Fitting a minibinder to a recombinase domain

How can a small protein cover an oily surface without stranding the polar groups scattered across it? That is the problem posed by this site on a resolvase/invertase-type recombinase catalytic domain-containing protein from Sphingomonas sp. The site is mostly helical, mixing leucines, valines and aromatic rings with glutamine, serine and charged side chains.

Target sequence: MSAALPRSLTLAIHPSPRGFGWIAFASPFNPHDWGTVYVRGAQARNQRCLRRIERILDRLNPEMLLLEDFETRRSSRRARIRELGRAIMALASTKGIDVVVISIGEVRGCFAKVGARTRDDIAETAARQFECLRHLLPRRRRAWHSEHPRMALFCAVAVAMTHYQLSAVSLLALL

Starting binder, 64 residues: MLYDFFKSKGLKEVSEKILKVTKKNGTEEDIEEIKEIFKESFKTPFNKEVYKKMMEKLDKYLER

Predicted complex (target, then binder):
Amino acid sequence: MSAALPRSLTLAIHPSPRGFGWIAFASPFNPHDWGTVYVRGAQARNQRCLRRIERILDRLNPEMLLLEDFETRRSSRRARIRELGRAIMALASTKGIDVVVISIGEVRGCFAKVGARTRDDIAETAARQFECLRHLLPRRRRAWHSEHPRMALFCAVAVAMTHYQLSAVSLLALL
Amino acid sequence: MLYDFFKSKGLKEVSEKILKVTKKNGTEEDIEEIKEIFKESFKTPFNKEVYKKMMEKLDKYLER
């Protein structure tokens, strides 16, 4: 009986100030499962995120984990997110999951090709490509004091879309 | 193998089908046609309809 899925999923996780977003793809245009996790309160936030992330990793058993590069700036405001990113990488490593890091420049370069320059533009573009996600797209907020939690999902989608385009370009160059 | 590398990067299904088509059909013309369709699929970050057509075409090659 085929109780366990073979390792074929590519999972993207995107940490945010109050949690994280995630999406798993079976193939470049075939999302398998996704979600947004909001962690209330600041106490032990990284540990609470990591517990949820570990359950996701155990359930999905992905072949690959995608992260956006969180080491580009050493702002004290981003120290917790940098620490969480490192912990996610360490956790994936203990489970034998390959980790690929995508730079923000690579994401921006990918989406610039279709005229999507802002964070909101990128999220709208991702939502247009995946009907199953469209109802989750937050409304645009210019005076938003803190980012809507679901933006983290669309950031994860954008990282995955960038990964697939870069991987396709690499494949073509090897032929 | 080159396609085994791309399996681990989330392009497993595409890589496997391209490899099978190359082994089964083997002509340079078939390979170039597949490359052009593949390039068109990823000319922009997501072109779902072209990607779907590519997968259908690969499947047809595999069924001949």

All structures and binding outcomes here are computed rather than measured. Each trial modifies the incumbent, the best design so far, and is compared with it. Replaced residues belong to the binder, and the partners they touch belong to the target.

Trial 1. Loop residue Gly10 grazes the target near Tyr164, while Phe46, in another loop, rests against Pro28, Phe29, Gln129, Phe130 and Met161. Does Gly10→Ala + Phe46→His hold the target more tightly? Result: Seemingly not; the predicted grip loosens. No reliable bound arrangement emerges. Histidine may be too polar for this largely oily patch, but either replacement could be responsible.

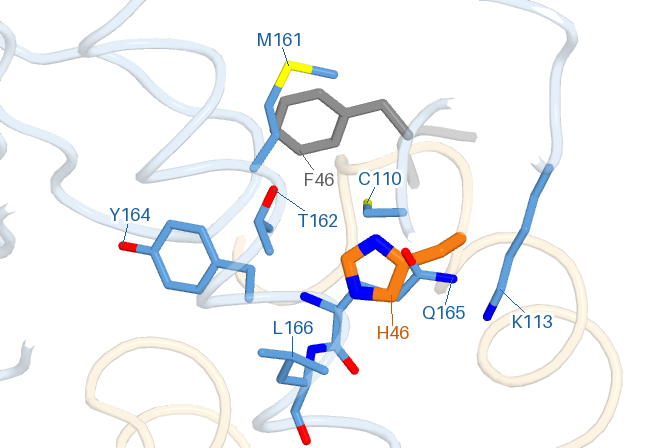
Phe46→His overlaid on the earlier pose near Cys110, Met161 and Gln165, with the old side chain gray, the new one orange and target residues blue. Only one of the repeated predictions is pictured each time, with dashes for its possible hydrogen bonds; the text goes by what most predictions agree on, which may be fewer bonds.

Trial 2. Lys39, in the binder's third helix, leans on Leu172, and Phe46 occupies the same patch as before. Is Lys39→Leu + Phe46→Ala beneficial, detrimental or neutral? Result: Detrimental, by prediction. Again the binder's placement is uncertain. Losing the ring plausibly removes useful buried surface, though the two effects cannot be separated.

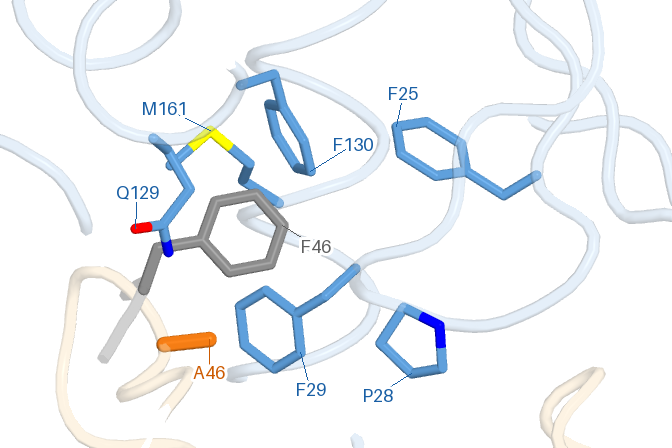
Phe46→Ala near the target's Pro28, Phe29, Phe130 and Met161.

Trial 3. Loop residue Pro45 touches Cys110 and Val114. True or false: Pro45→Gln and the incumbent bind about equally? Result: False; the variant is predicted to bind worse. There is no trustworthy pose to inspect, but proline restricts the backbone, and flexible glutamine may let the loop wander.

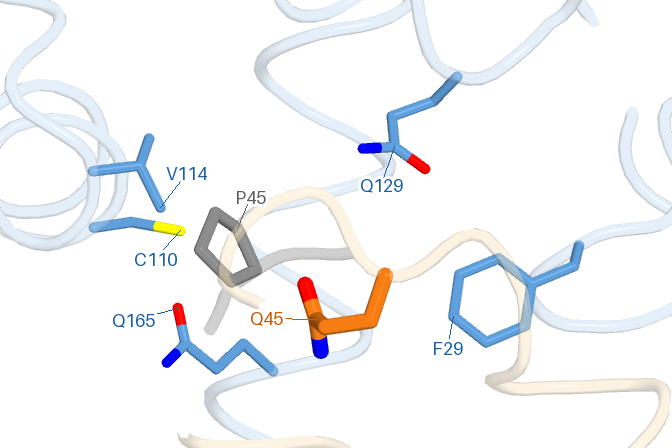
Pro45→Gln overlaid on the earlier pose near Cys110, Val114 and Gln165.

Trial 4. Tyr3, in the first helix, has no lasting target contact. Phe42, in the third, meets Pro28, Phe29, Tyr164 and Ala168, and its backbone hydrogen-bonds to Gln165. Which way does Tyr3→Asp + Phe42→Ile push binding? Result: Sharply upward in the model, making this the new incumbent. The binder shifts, with Ile42 against Val169 and Leu172 and Asp3 still free of steady contacts. Binder Lys12 gains a salt bridge to Glu63, and binder Phe46 settles among Cys110, Phe111, Val114 and Met161. The smaller isoleucine may permit better seating, although neither replacement is tested alone.

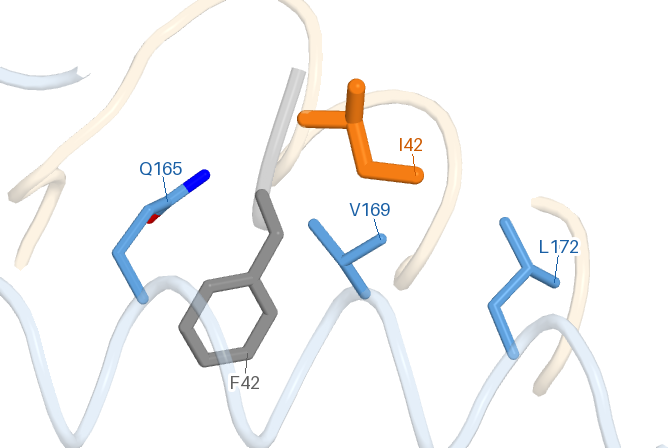
Phe42→Ile near Gln165, Val169 and Leu172, with the old binder overlaid on the variant's pose.

Trial 5. Pro45 now lies against Lys113, Val114 and Gln165. How does Pro45→Ser change affinity? Result: It probably lowers it greatly. Serine hydrogen-bonds to Gln165 but gives up proline's packing, and binder Phe46 loses Val114. As with glutamine, a polar group seems a poor trade for a ring that shapes the loop.

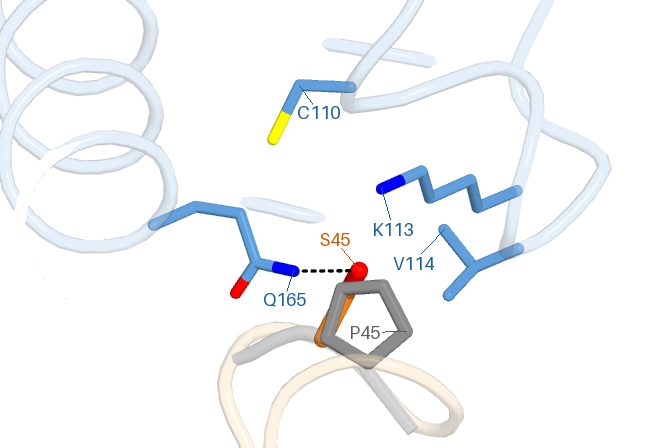
Pro45→Ser beside Lys113, Val114 and Gln165.

Trial 6. Lys39 touches Leu172, and Ile42 touches both Val169 and Leu172. Does Lys39→Val + Ile42→Trp tighten the hold? Result: Apparently not; modelled binding weakens. Val39 keeps Leu172, but Trp42 exchanges both oily partners for packing and a backbone hydrogen bond with Gln165. Tryptophan may be too bulky to sit where isoleucine does.

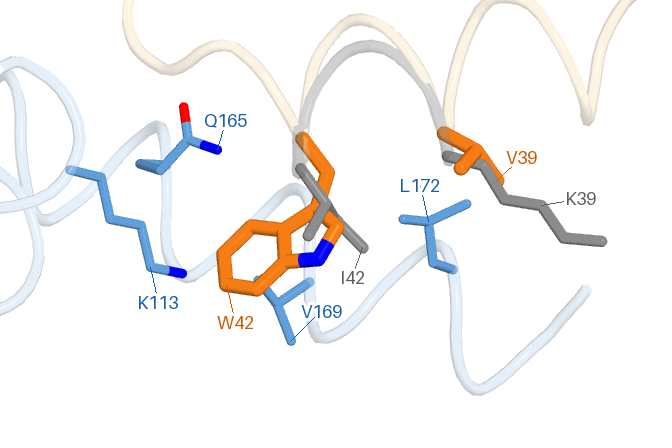
Ile42→Trp and Lys39→Val near Gln165, Val169 and Leu172.

Trial 7. Loop residue Lys9 forms a salt bridge with Asp98, while Ile18, in the second helix, contacts Leu171 and Leu175. Which label fits Lys9→Thr + Ile18→Gly: beneficial, detrimental or neutral? Result: The prediction is detrimental. Thr9 only brushes the surface, and Gly18 has no stable partner. The lost charge pair, the lost packing and glycine's tendency to loosen helices could all contribute.

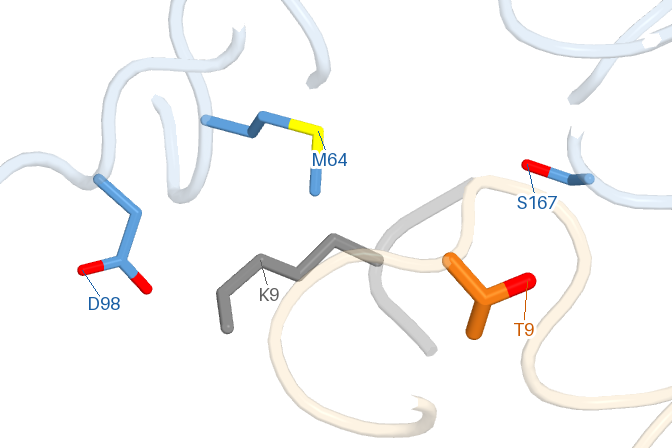
Lys9→Thr near Met64, Asp98 and Ser167.

Trial 8. Gly10 skims Met64, His163, Tyr164 and Ser167. Phe38, in the third helix, covers Ala168, Leu171, Leu172 and Leu175. Does Gly10→Ser + Phe38→Leu bind about as well as the incumbent? Result: No; it is expected to bind worse. Leu38 retains all those partners except Leu175. The Ser10 backbone hydrogen-bonds to Glu63, while binder Lys12 loses its salt bridge there and binder Leu11 leaves Ala168. The loop appears disturbed, but this pair alone cannot assign the cost.

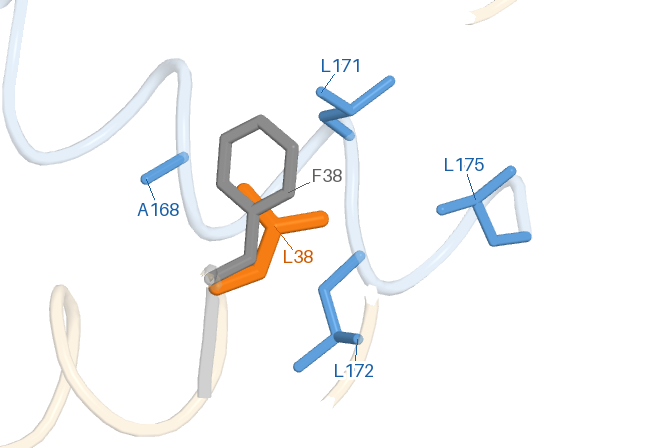
Phe38→Leu among Ala168, Leu171, Leu172 and Leu175.

Trial 9. In the second helix, Lys12 pairs with Glu63, and Ile18 rests on Leu171 and Leu175. In which direction does Lys12→Tyr + Ile18→Ser move binding? Result: Steeply downward, as computed. The binder repositions, placing Tyr12 against Ser167, Ser170 and Leu171 and leaving Ser18 without a steady contact. The new aromatic packing seemingly cannot repay a lost salt bridge and a lost hydrophobic anchor.

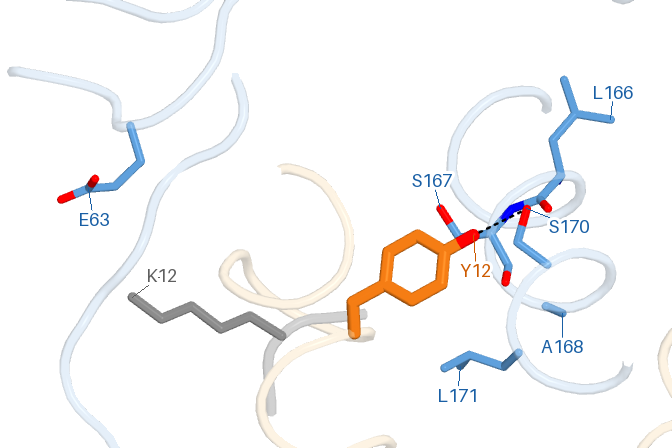
Lys12→Tyr near Glu63, Ser167, Ser170 and Leu171.

Trial 10. Phe46 nestles among Cys110, Phe111, Val114 and Met161, while Lys48, in the fourth helix, touches Phe29. What does Phe46→Tyr + Lys48→Glu do to affinity? Result: Predicted affinity falls a long way. Glu48 still touches Phe29, but Tyr46 moves to the patch around Pro28 and Phe130 that phenylalanine occupied at the start. Its hydroxyl may suit the oily pocket poorly, though the charge reversal could also matter.

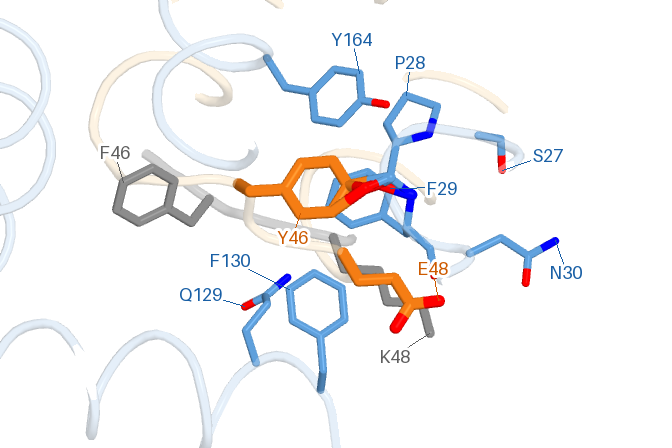
Phe46→Tyr and Lys48→Glu near Pro28, Phe29, Gln129 and Phe130.

Trial 11. Loop residue Leu11 fits against Pro28, Ser167 and Ala168. Does Leu11→Ala grip more firmly? Result: Seemingly not; the modelled grip is much looser. Alanine packs only against Tyr164. Its methyl group is probably too small to fill the space leucine leaves.

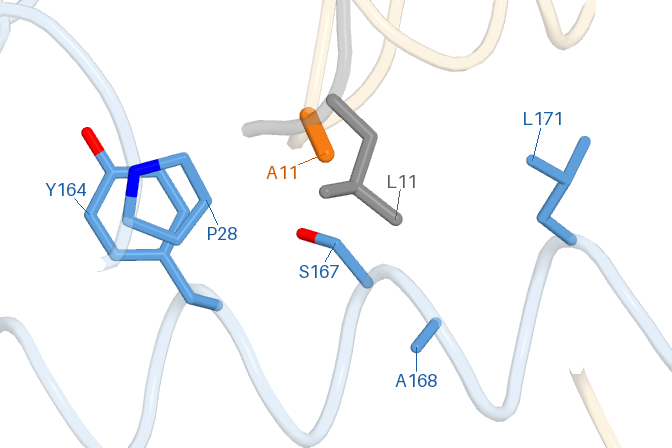
Leu11→Ala near Pro28, Tyr164, Ser167 and Ala168.

Trial 12. Leu11 has those same partners. Lys35, in the third helix, lies along Leu172 and Leu175 and hydrogen-bonds to the latter's backbone. Is Leu11→Asn + Lys35→Trp helpful, harmful or neutral? Result: Harmful, according to the prediction. Asn11 hydrogen-bonds to Ser167 and the Tyr164 backbone. Trp35 keeps both leucines but loses the hydrogen bond, and binder Ile18 and Phe38 part from Leu175. The added polar bonds may not offset the lost packing.

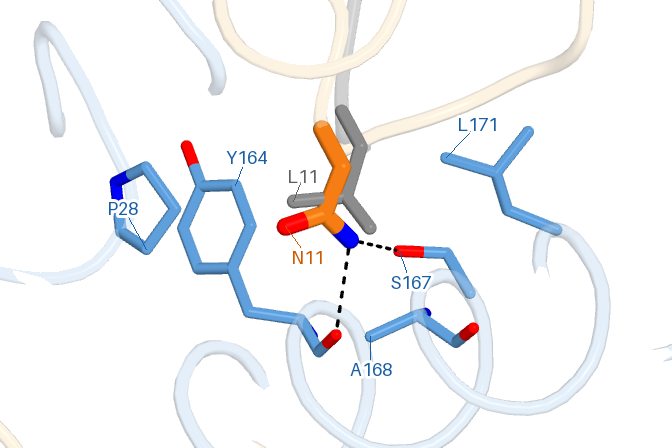
Leu11→Asn beside Tyr164, Ser167 and Ala168.

Trial 13. Ile42 contacts Val169 and Leu172, and Phe46 fills the pocket beside Phe111. True or false: Ile42→Val + Phe46→Val leaves binding about equal? Result: False; computed binding is far worse. Val42 retains its partners and adds Ala168 and a backbone bond to Gln165. Val46 keeps only Met161 from the pocket, turning toward Pro28 and Tyr164, and binder Lys12 loses Glu63. The vacated pocket is the likelier cause.

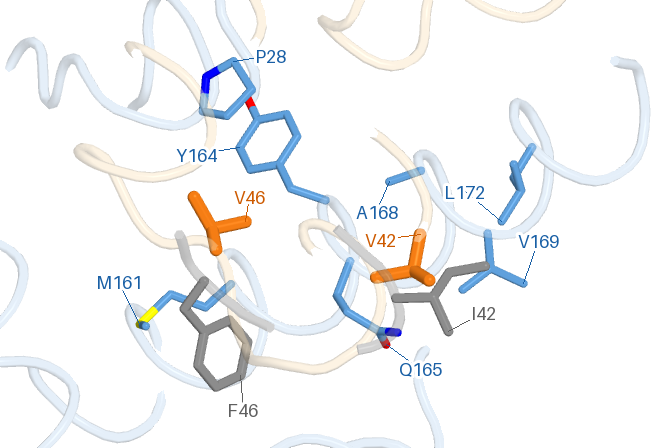
Phe46→Val and Ile42→Val near Pro28, Met161, Val169 and Leu172.

Trial 14. Phe38 spans Ala168, Leu171, Leu172 and Leu175. Which way does Phe38→Leu alone push binding? Result: Strongly upward, by prediction, and the variant becomes the incumbent. Leu38 drops Leu175 and keeps the rest, so the contacts do not explain the gain; perhaps leucine fits between the helices with less strain. This also points to Gly10→Ser as the liability in trial 8.

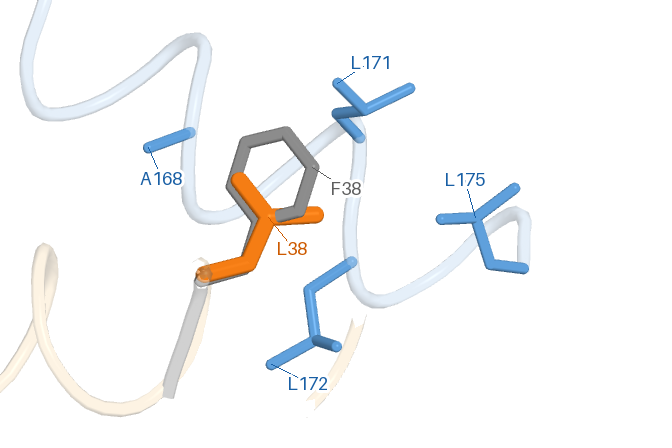
Phe38→Leu against Ala168, Leu171 and Leu172, with Leu175 nearby.

Trial 15. Loop residue Thr44 has no persistent partner on the target. How does Thr44→Asn affect affinity? Result: It probably leaves it about unchanged, and the incumbent stays. Asn44 has no steady partner either, so swapping small polar side chains here seems to matter little.

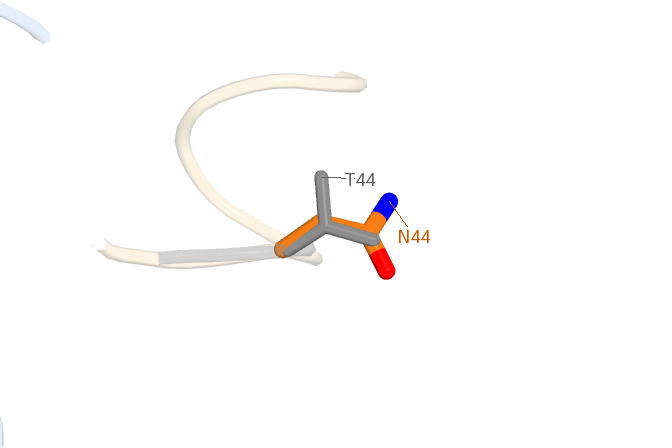
Thr44→Asn, with no target residue close enough to draw.

Trial 16. Asn47, in the same loop, just reaches Phe29. Does Asn47→Ser strengthen the hold? Result: Apparently not; the predicted grip stays similar, and the replacement is not kept. Serine brushes Phe29 just as lightly. A few contacts change elsewhere, but this position appears peripheral.

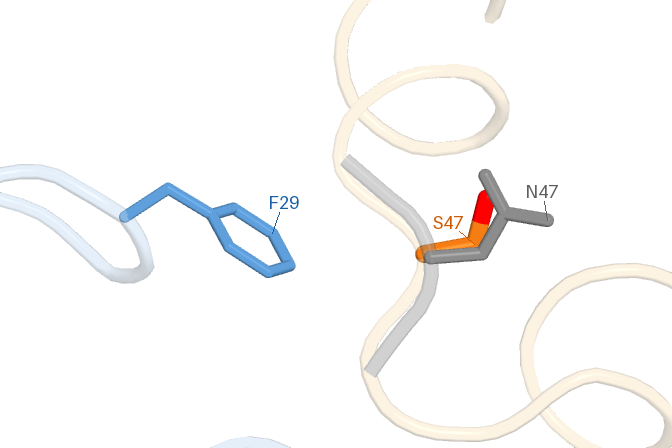
Asn47→Ser near Phe29.

Trial 17. Leu11 now contacts Ser167, Ala168 and Leu171, while Phe46 remains in its pocket. Is Leu11→His + Phe46→Asn beneficial, detrimental or neutral? Result: Severely detrimental in the model. His11 loses Leu171 and hydrogen-bonds to the Tyr164 backbone. Asn46 leaves Cys110, Phe111 and Val114, bonding instead with Pro28 and Gln129. Hydrogen bonds again seem a weak substitute for fitted nonpolar surface.

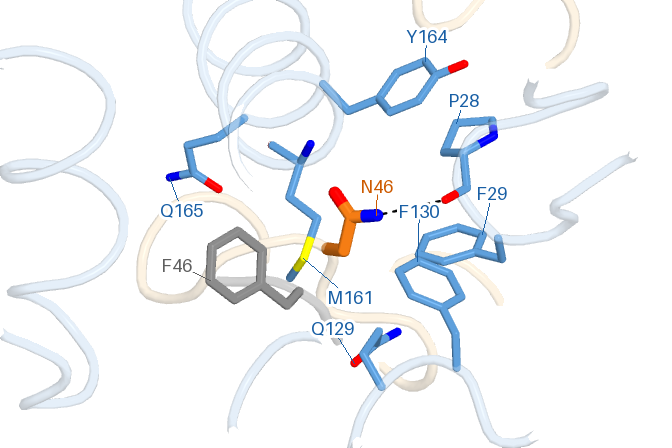
Phe46→Asn near Pro28, Phe29, Gln129 and Met161.

Trial 18. The Gly10 backbone now hydrogen-bonds to Ser167. True or false: Gly10→Glu binds about as well as the incumbent? Result: False; it is predicted to bind much worse. Glu10 rests on Ser27 and the hydrogen bond disappears, while binder Leu11 loses Ala168 and binder Lys12 loses Glu63. Since the alanine and serine variants also suffer, this loop probably needs glycine's small size or backbone freedom.

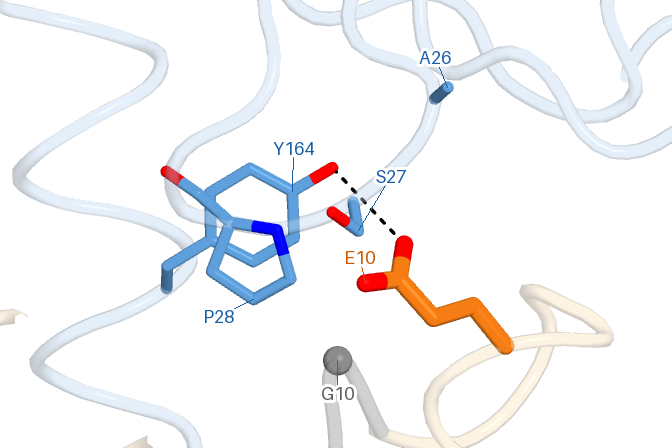
Gly10→Glu near Ser27, Pro28 and Tyr164, with the old binder overlaid on the variant's pose.

Trial 19. Leu11 sits against Ser167, Ala168 and Leu171. In which direction does Leu11→Ile move binding? Result: Far downward, as modelled. Isoleucine trades Ala168 for Tyr164, binder Gly10 loses its hydrogen bond, and binder Val14 and Ile18 slip off Leu171. These side chains are isomers, so shape is the likely problem: isoleucine branches closer to the backbone.

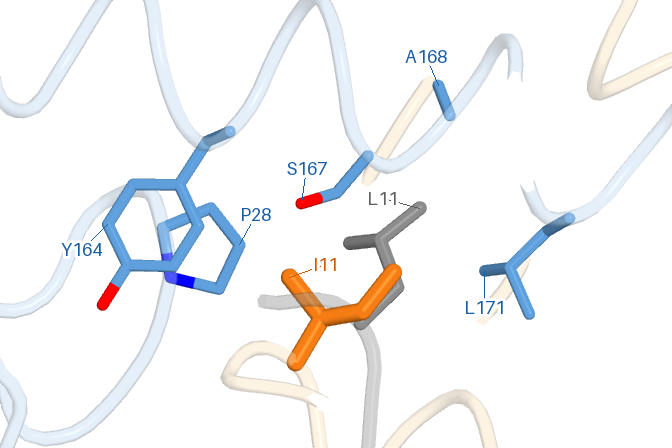
Leu11→Ile among Tyr164, Ser167, Ala168 and Leu171.

The best design comes from trial 14 and carries Tyr3→Asp + Phe38→Leu + Phe42→Ile. It is predicted to bind far better than the starting binder, with a confidently modelled interface.

Final binder: MLDDFFKSKGLKEVSEKILKVTKKNGTEEDIEEIKEILKESIKTPFNKEVYKKMMEKLDKYLER

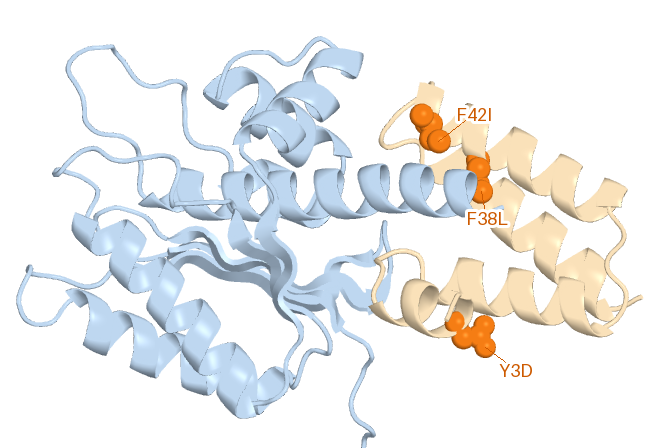
The final complex, with the target pale blue, the binder pale orange and side chains that differ from the start shown as orange spheres.

What does this target want? The predictions favor well-fitted aliphatic side chains along the target's stretch from Ala168 to Leu175. Binder Leu11 and Leu38 have the clearest support, from single replacements, with Ile42 and Ile18 supported by paired ones. Binder Phe5, Phe6, Val14, Lys35 and Lys39 extend that cover, and Lys48 and Tyr51 reach the target's Phe29.

In the binder's loops, the predictions favor glycine at 10, proline at 45 and phenylalanine at 46, the last seated among the target's Cys110, Phe111, Val114 and Met161. Every variant lacking that phenylalanine fares worse, though each carries a second replacement. Polar support comes from binder Lys12 pairing with Glu63 and from backbone hydrogen bonds to Ser167 and Gln165. Binder positions 44 and 47 tolerate the small polar swaps tried.

The predictions argue against aromatic bulk at binder position 38 and probably 42, against shrinking or rebranching Leu11, and against giving up snug nonpolar packing just to add a hydrogen bond.